# Reading a nanobody interface on a HicB antitoxin

A tyrosine in a loop near the end of the target chain offers a binder both an aromatic face and a hydroxyl group. The target is a type II toxin-antitoxin system HicB family antitoxin from Chloroflexota, possibly just one domain of it, and the binder is a nanobody. All structures here are models, and every effect on binding comes from computation rather than experiment.

Target: MTQRFAISVALDDYGHLTGSVPALEGCAATGRDMEEMLERLEEEVKLQLTDRGEIDGDIELVGYDIRVV

Starting nanobody: QVQLVESGGGLVQAGGSLRLSCAASGSVSSILMMGWYRQAPGKERELVAAIFIEIGPMYYADSVKGRFTISRDNAKNTVYLQMNSLKPEDTAVYYCAAFLTSTKKTYWGQGTQVTVSS

Folding the sequences together gives this model.
């Protein structure tokens, strides 16, 4: 089963990206480009789902809602 | 996969202008973001400007706001960086980058040198 999570991405004044998952409170990660940020965010999602006992197969991050500050 | 071809770099006097181009080919339909990074000797690579395809917002580093403009030709999968009022501190190798949602990877061009003489 693939669990899909919509994400929000914010780009800051230094050009770094922070991704967050609205459905998972406090689930966020930062990277210097999209690829780095998404790798870290996926790890954070897996960690939080494992802590909640809700992991159920593969994870996919979708629905990129982009904010530029 | 995509291939990115940059052009337009060169030597220019301070106060001058250059226009960089980046043409994308290959699996272009899943490009979420295209942009320009730059790296000067001894410095970290920094994001200069970016455009998010379909969604529309644009990013500019503070050091280039008001001087640089990123734009996109929808029909050609090409982005441009118009660089006006160039300063010696803009001297760097400029890299085109594209992020694809299908692979979740960033693809890089070969880089083009921009040199601004005082």
């Amino acid at each position: 089963m693939t669990q899909r999570f919509a994400i929000s991405v914010a780009l800051d004044d230094y050009g770094h990206l922070t991704g967050s998952v609205p459905a998972l409170e406090g689930c966020a990660a930062t990277g210097r480009d999209m690829e780095e940020m998404l790798e870290r965010l996926e790890e954070e999602v897996k960690l939080q789902l494992t802590d909640r006992g809700e992991i159920d197969g593969d994870i996919e991050l979708v629905g990129y809602d982009i904010r530029v500050v | 996969q995509v291939q990115l071809v940059e052009s337009g770099g060169g030597l220019v006097q301070a106060g001058g202008s250059l226009r960089l181009s980046c043409a994308a080919s290959g699996s272009v339909s899943s490009i979420l973001m295209m942009g320009w990074y730059r790296q000067a000797p001894g410095k970290e690579r920094e994001l200069v400007a970016a455009i998010f395809i379909e969604i529309g917002p644009m990013y500019y580093a503070d050091s280039v706001k008001g001087r640089f403009t990123i734009s996109r030709d929808n029909a050609k999968n090409t982005v441009y960086l118009q660089m006006n009022s160039l300063k010696p501190e803009d001297t760097a190798v400029y890299y085109c980058a594209a992020f694809l949602t299908s692979t979740k990877k960033t693809y890089w061009g070969q880089g083009t040198q921009v040199t601004v003489s005082s």

Numbering runs sequentially along each chain, not by an antibody scheme. That tyrosine is the target's Tyr64. Substitutions are always in the binder, and each mutant is built on the running best.

## 1. p.Pro57Tyr

The binder's Pro57, in CDR2, rests against the target's Ile66 and Val68. With tyrosine here, predicted binding improves greatly, and this mutant becomes the running best.

Tyr57 touches only Val68, but the binder's Tyr59 and Asp62 gain hydrogen bonds to the target backbone at Asp12 and Asp13, respectively. Replacing a rigid proline may let this region settle more favorably.

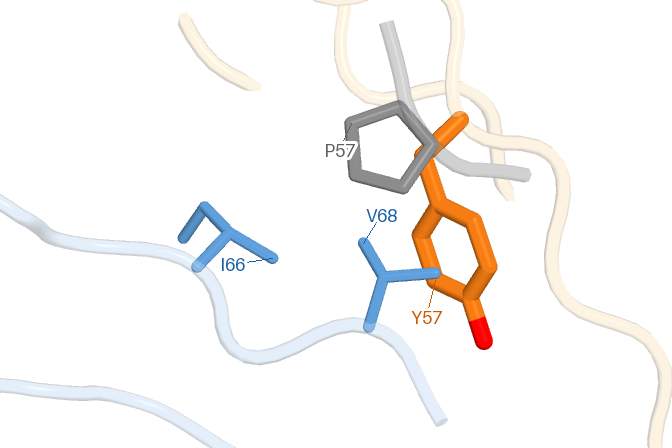
The p.Pro57Tyr substitution beside target Ile66 and Val68, with the old side chain gray, the new one orange and target residues blue. Dashes in these pictures mark polar contacts in a single prediction; the discussion ignores those that don't recur across predictions.

## 2. p.Leu32Asp/p.Phe99Met

Leu32 in CDR1 touches the target's Tyr64, while Phe99 in CDR3 lies against Met34, Leu38 and Tyr64. Judged against the running best, this mutant's predicted hold is far looser.

No reliable binding arrangement emerges. A charge beside a hydrophobic patch and the loss of a ring could each be costly, but their effects cannot be separated.

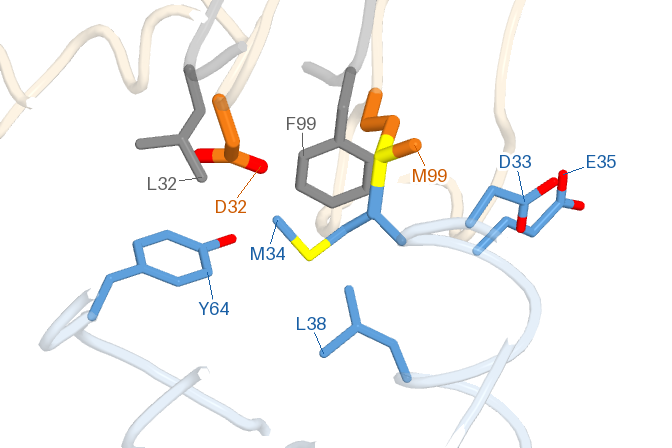
The p.Leu32Asp/p.Phe99Met pair with target Met34, Leu38 and Tyr64.

## 3. p.Thr101Phe

Thr101 in CDR3 also touches the target's Tyr64. The phenylalanine mutant is predicted to perform far worse than the running best.

Phe101 still meets Tyr64, while the binder's Lys105 loses its packing against Glu35. A bulky ring may displace the loop without finding a new partner.

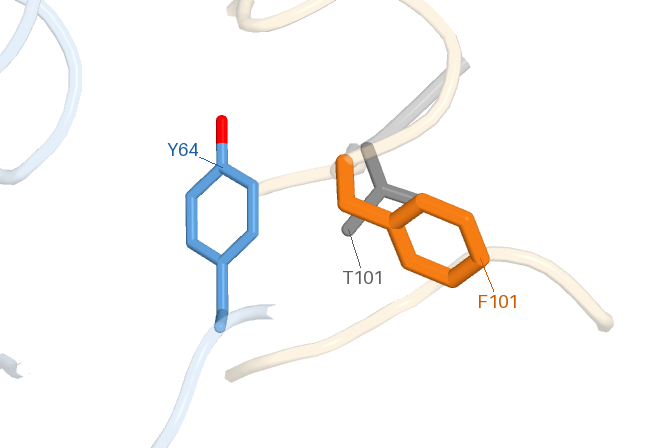
The p.Thr101Phe substitution beside target Tyr64.

## 4. p.Tyr57Phe/p.Tyr59Phe

In CDR2, Tyr57 touches the target's Val68, and Tyr59 lies against Leu11, Asp12 and Gly15, hydrogen bonding to the backbone of residues 12, 13 and 15. Should both hydroxyls be removed, recognition is expected to deteriorate sharply.

Phe57 adds Ile66, but Phe59 retains only packing on Leu11 and Gly15, and the binder's Phe99 leaves Tyr64. Giving up hydrogen bonds with no extra ring surface in return is a plausible cause, though neither substitution is tested alone.

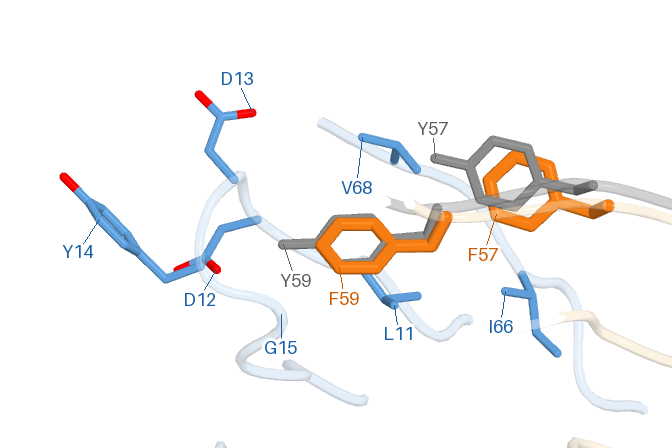
The p.Tyr57Phe/p.Tyr59Phe pair with target residues 11–15, Ile66 and Val68.

## 5. p.Lys104Leu

Lys104 in CDR3 forms a salt bridge with the target's Glu60 and a hydrogen bond with Tyr64. With leucine, computed binding goes down steeply.

Leu104 packs against Tyr64 but can make neither polar interaction. The binder's Phe99 also loses Tyr64, and its Asp62 loses the backbone bond to Asp13. A positive charge reaching Glu60 probably helps position the nanobody.

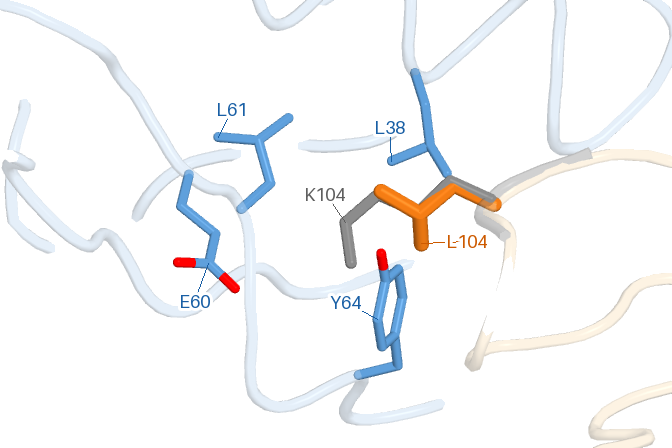
The p.Lys104Leu substitution with target Glu60 and Tyr64.

## 6. p.Thr106Val

Thr106 in CDR3 hydrogen bonds through its backbone to the target's Glu35. Valine confers improved predicted binding and is carried forward alongside Tyr57.

The backbone bond survives, and Val106 adds packing against Asp33 and Glu35. Valine has threonine's shape with a methyl in place of the hydroxyl, and likely suits the nonpolar portions of these acidic residues.

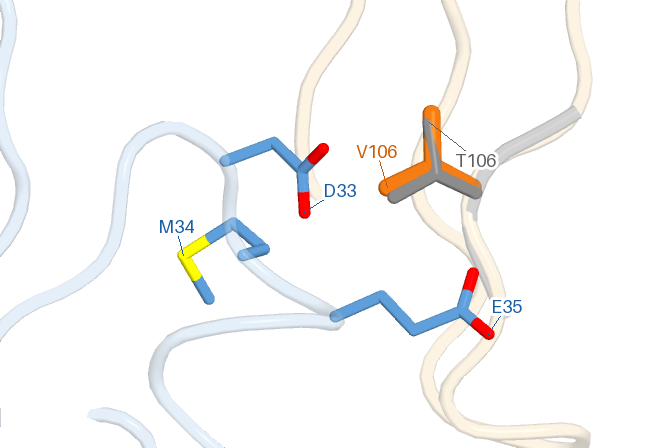
The p.Thr106Val substitution beside target Asp33, Met34 and Glu35.

## 7. p.Tyr57Trp/p.Tyr59Trp

Tyr57 touches the target's Val68, while Tyr59 packs on Leu11 and Gly15 and bonds to the nearby backbone. With two tryptophans, modelled binding improves, and both join the running best.

Trp57 spans Leu11, Ile66 and Val68, and Trp59 covers Leu11, Tyr14 and Gly15. The binder's framework Leu47 also reaches Leu11, and its Asp62 no longer sits near the like-charged Asp13. Tyr59's hydrogen bonds are gone, so broader packing apparently can outweigh them. The credit belongs to the pair.

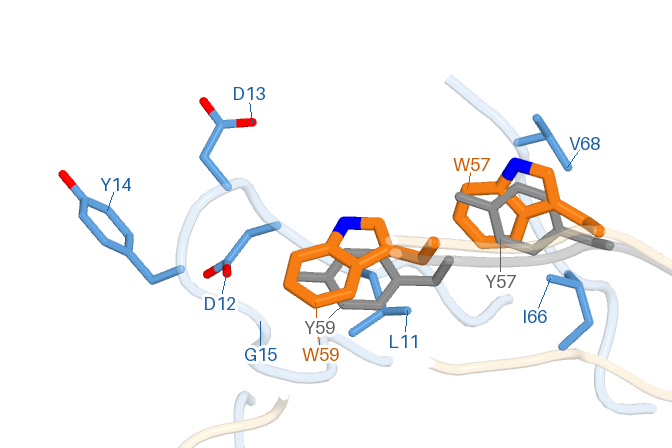
The p.Tyr57Trp/p.Tyr59Trp pair with target Leu11, Tyr14, Gly15, Ile66 and Val68.

## 8. p.Phe99Ala

Phe99 bridges the target's helical Met34 and Leu38 and the loop residue Tyr64. With alanine, the predicted hold is far looser than that of the running best.

The complex can no longer be modelled with confidence. A methyl cannot fill the ring's space, which suggests that Phe99 is an anchor.

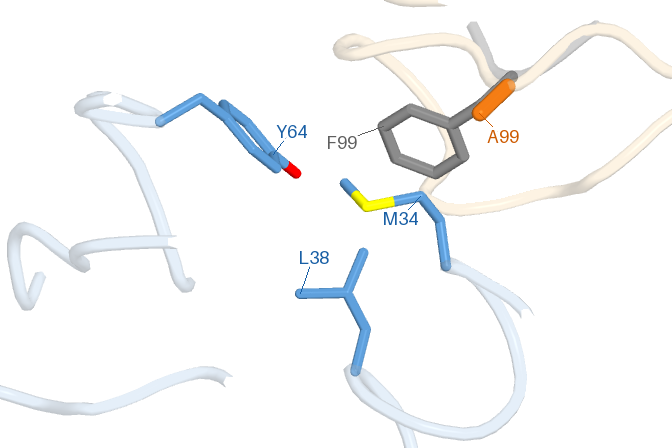
The p.Phe99Ala mutant laid onto the earlier design's pose, with target Met34, Leu38 and Tyr64.

## 9. p.Lys105Arg

Lys105 in CDR3 leans on the target's Glu35. The arginine mutant is predicted to perform on par with the running best, so lysine stays.

Arg105 keeps the packing and adds a salt bridge to Glu35. Ion pairs often yield little because they compete with water, which may be the case here.

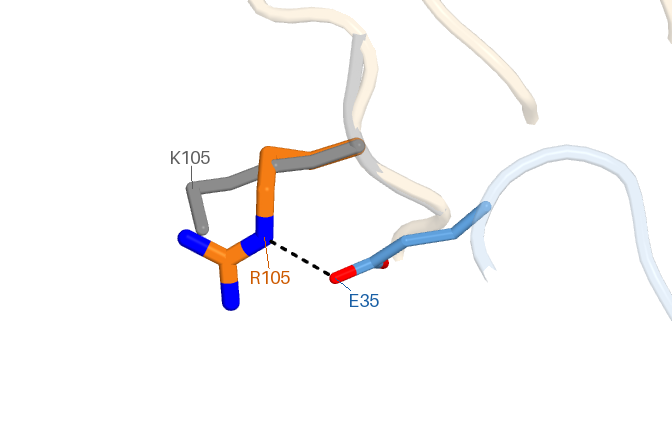
The p.Lys105Arg substitution beside target Glu35.

## 10. p.Ile55Leu/p.Phe99Tyr

Ile55 in CDR2 contacts the target's Ile66, and Phe99 contacts Met34, Leu38 and Tyr64. Should both substitutions be made, recognition is expected to deteriorate greatly.

Leu55 only grazes Ile66, Tyr99 loses Tyr64, and the binder's Trp57 trades Leu11 for Arg67. Either altered branching or an added hydroxyl could disturb a close fit, so even conservative substitutions deserve caution.

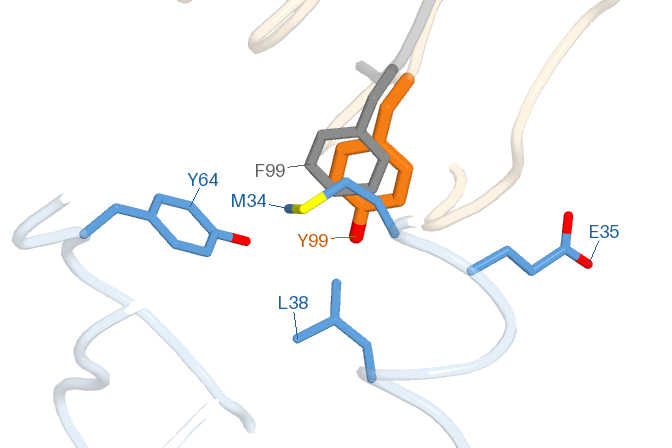
The p.Phe99Tyr substitution with target Met34, Glu35, Leu38 and Tyr64.

## 11. p.Phe52Glu/p.Ile55Ser

In CDR2, Phe52 packs against the target's Leu11 and Ile66, and Ile55 against Ile66. With this polar pair, computed binding goes far down.

Glu52 merely brushes Tyr64 and Ile66, and Ser55 has no stable partner. The binder's Leu32 and Trp59 pick up Ile66 and Val68, respectively, but this seems too little to replace the lost hydrophobic cover.

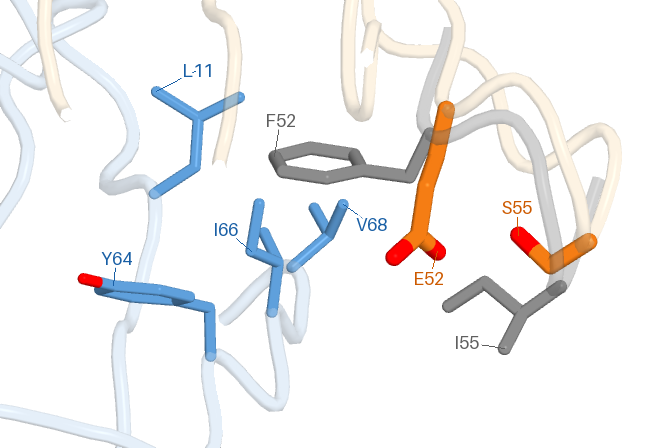
The p.Phe52Glu/p.Ile55Ser pair with target Leu11, Tyr64, Ile66 and Val68.

## 12. p.Phe52Trp

Here Phe52, lying against the target's Leu11 and Ile66, is replaced alone. Tryptophan confers diminished predicted binding relative to the running best.

Trp52 keeps both partners and adds Leu17, so the contacts do not explain the decline. The larger ring may fit with some strain.

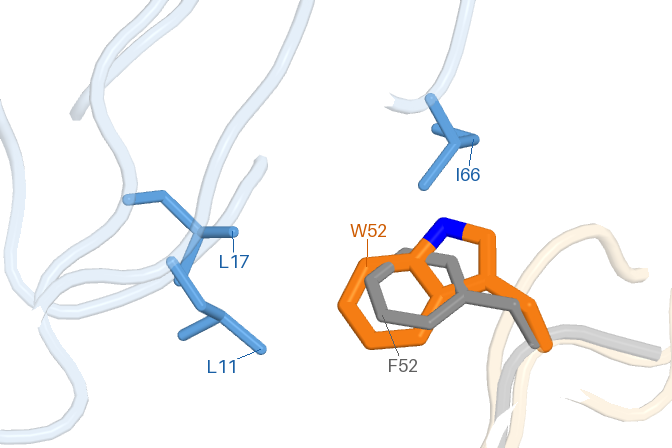
The p.Phe52Trp substitution with target Leu11, Leu17 and Ile66.

## 13. p.Lys104Arg/p.Val106Thr

Lys104 pairs with the target's Glu60, while Val106 packs on Asp33 and Glu35. With arginine and the original threonine, modelled binding suffers.

Arg104 turns to Leu38 and forms a salt bridge with Glu42 instead. Thr106 keeps only its backbone bond to Glu35. Given mutant 6, the reversion could account for the decline, leaving arginine's own effect uncertain.

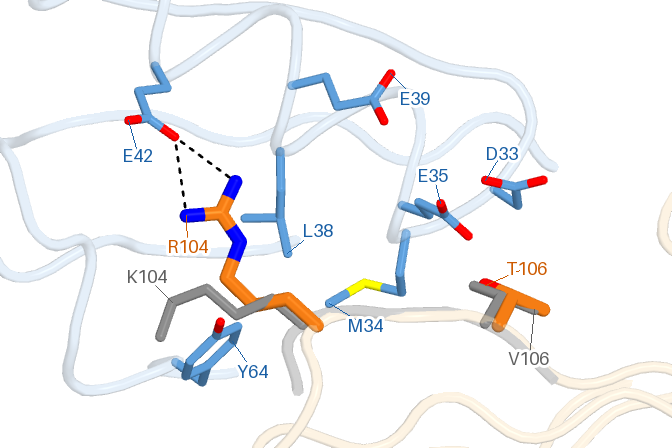
The p.Lys104Arg/p.Val106Thr pair with target Asp33, Glu35, Leu38 and Glu42.

## 14. p.Phe52Ile

Phe52's ring links the target's strand residue Leu11 to its loop residue Ile66. With isoleucine, the predicted hold is far looser than that of the running best.

Ile52 reaches only Ile66. The binder's Trp57 loses Leu11 and its Ile55 loses Ile66, despite some new contacts from Leu32 and Trp59. Hydrophobicity alone seems insufficient, and the flat ring may also support its neighbors.

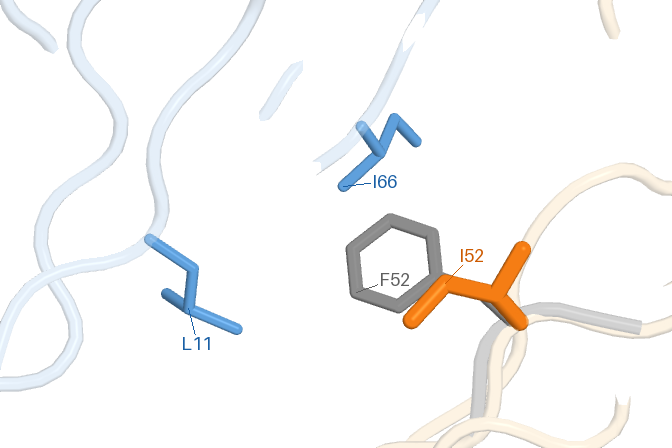
The p.Phe52Ile substitution with target Leu11 and Ile66.

## 15. p.Phe52Asp

Both of Phe52's target partners, Leu11 and Ile66, are nonpolar. The aspartate mutant is predicted to perform far worse than the running best.

No dependable pose is found. A short carboxylate would probably be unable to span these residues and costly to bury between them.

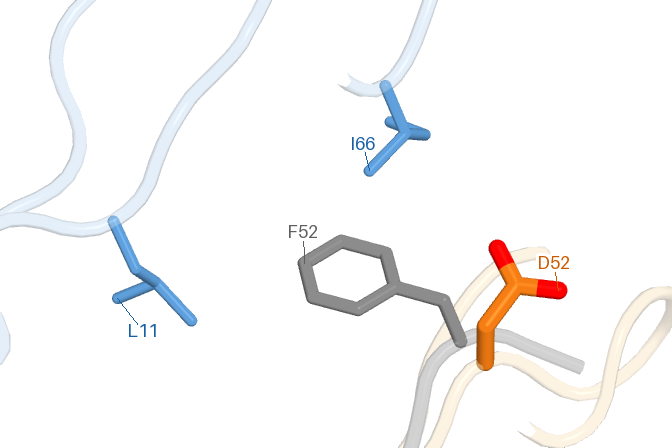
The p.Phe52Asp mutant laid onto the earlier design's pose, with target Leu11 and Ile66.

## 16. p.Phe99Trp/p.Thr101Ser

Phe99 and Thr101 both touch the target's Tyr64, and Phe99 also reaches Met34 and Leu38. Should both be replaced, recognition is expected to deteriorate severely.

The model gives no trustworthy complex. Tryptophan may be too large for this space, although serine could contribute to the loss.

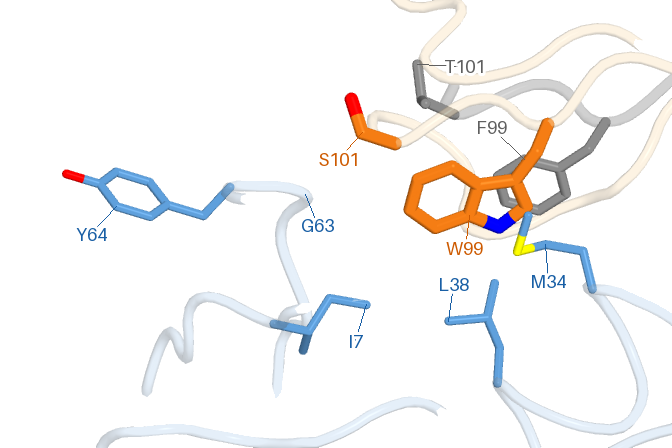
The p.Phe99Trp/p.Thr101Ser pair with target Met34, Leu38 and Tyr64.

## 17. p.Thr101Ser

This substitution removes just a methyl from Thr101, beside the target's Tyr64. Computed binding goes down.

Ser101 still touches Tyr64, perhaps less snugly. The decline is smaller than in mutant 16, suggesting that Trp99 adds its own penalty there.

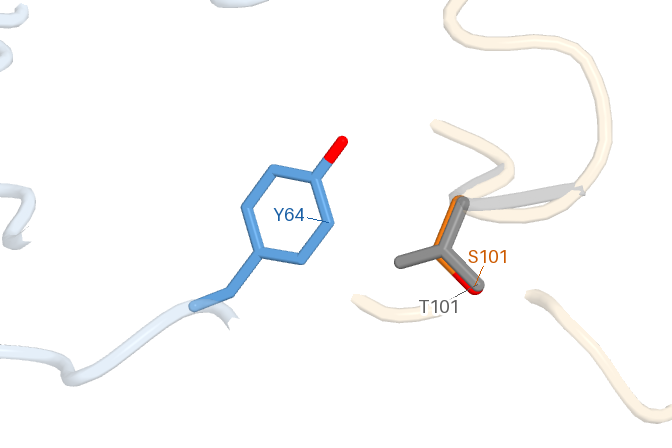
The p.Thr101Ser substitution beside target Tyr64.

## What this target wants

The best design overall is mutant 7, which differs from the start by p.Pro57Trp/p.Tyr59Trp/p.Thr106Val. It is predicted to bind far better than the starting nanobody, with a confidently modelled interface.

Final nanobody: QVQLVESGGGLVQAGGSLRLSCAASGSVSSILMMGWYRQAPGKERELVAAIFIEIGWMWYADSVKGRFTISRDNAKNTVYLQMNSLKPEDTAVYYCAAFLTSTKKVYWGQGTQVTVSS

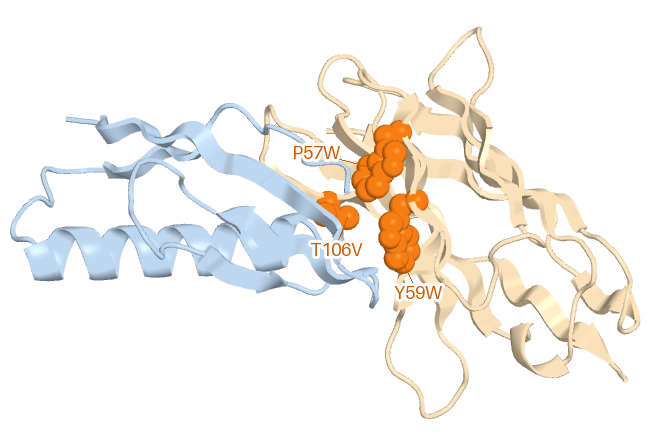
The final complex, with the target pale blue, the binder pale orange and side chains differing from the start as orange spheres.

The predictions favor covering two hydrophobic patches. Over the target's Leu11, Ile66 and Val68 and the adjoining Tyr14–Gly15 turn, they favor binder Phe52 with tryptophans at 57 and 59. Between the target's Met34, Leu38 and Tyr64, they favor binder Phe99, with the small, branched Thr101 alongside. The binder's Leu32 and Ile55 add nonpolar contacts, though neither is tested alone.

Around these patches, the predictions favor binder Lys104 reaching the target's Glu60, Val106 against Asp33 and Glu35, and either lysine or arginine at 105. They disfavor acidic, aliphatic or larger residues at 52, shrinking Phe99, enlarging or trimming Thr101, and making 104 hydrophobic. Additional contacts alone do not ensure better predicted binding, since the side chain also has to fit.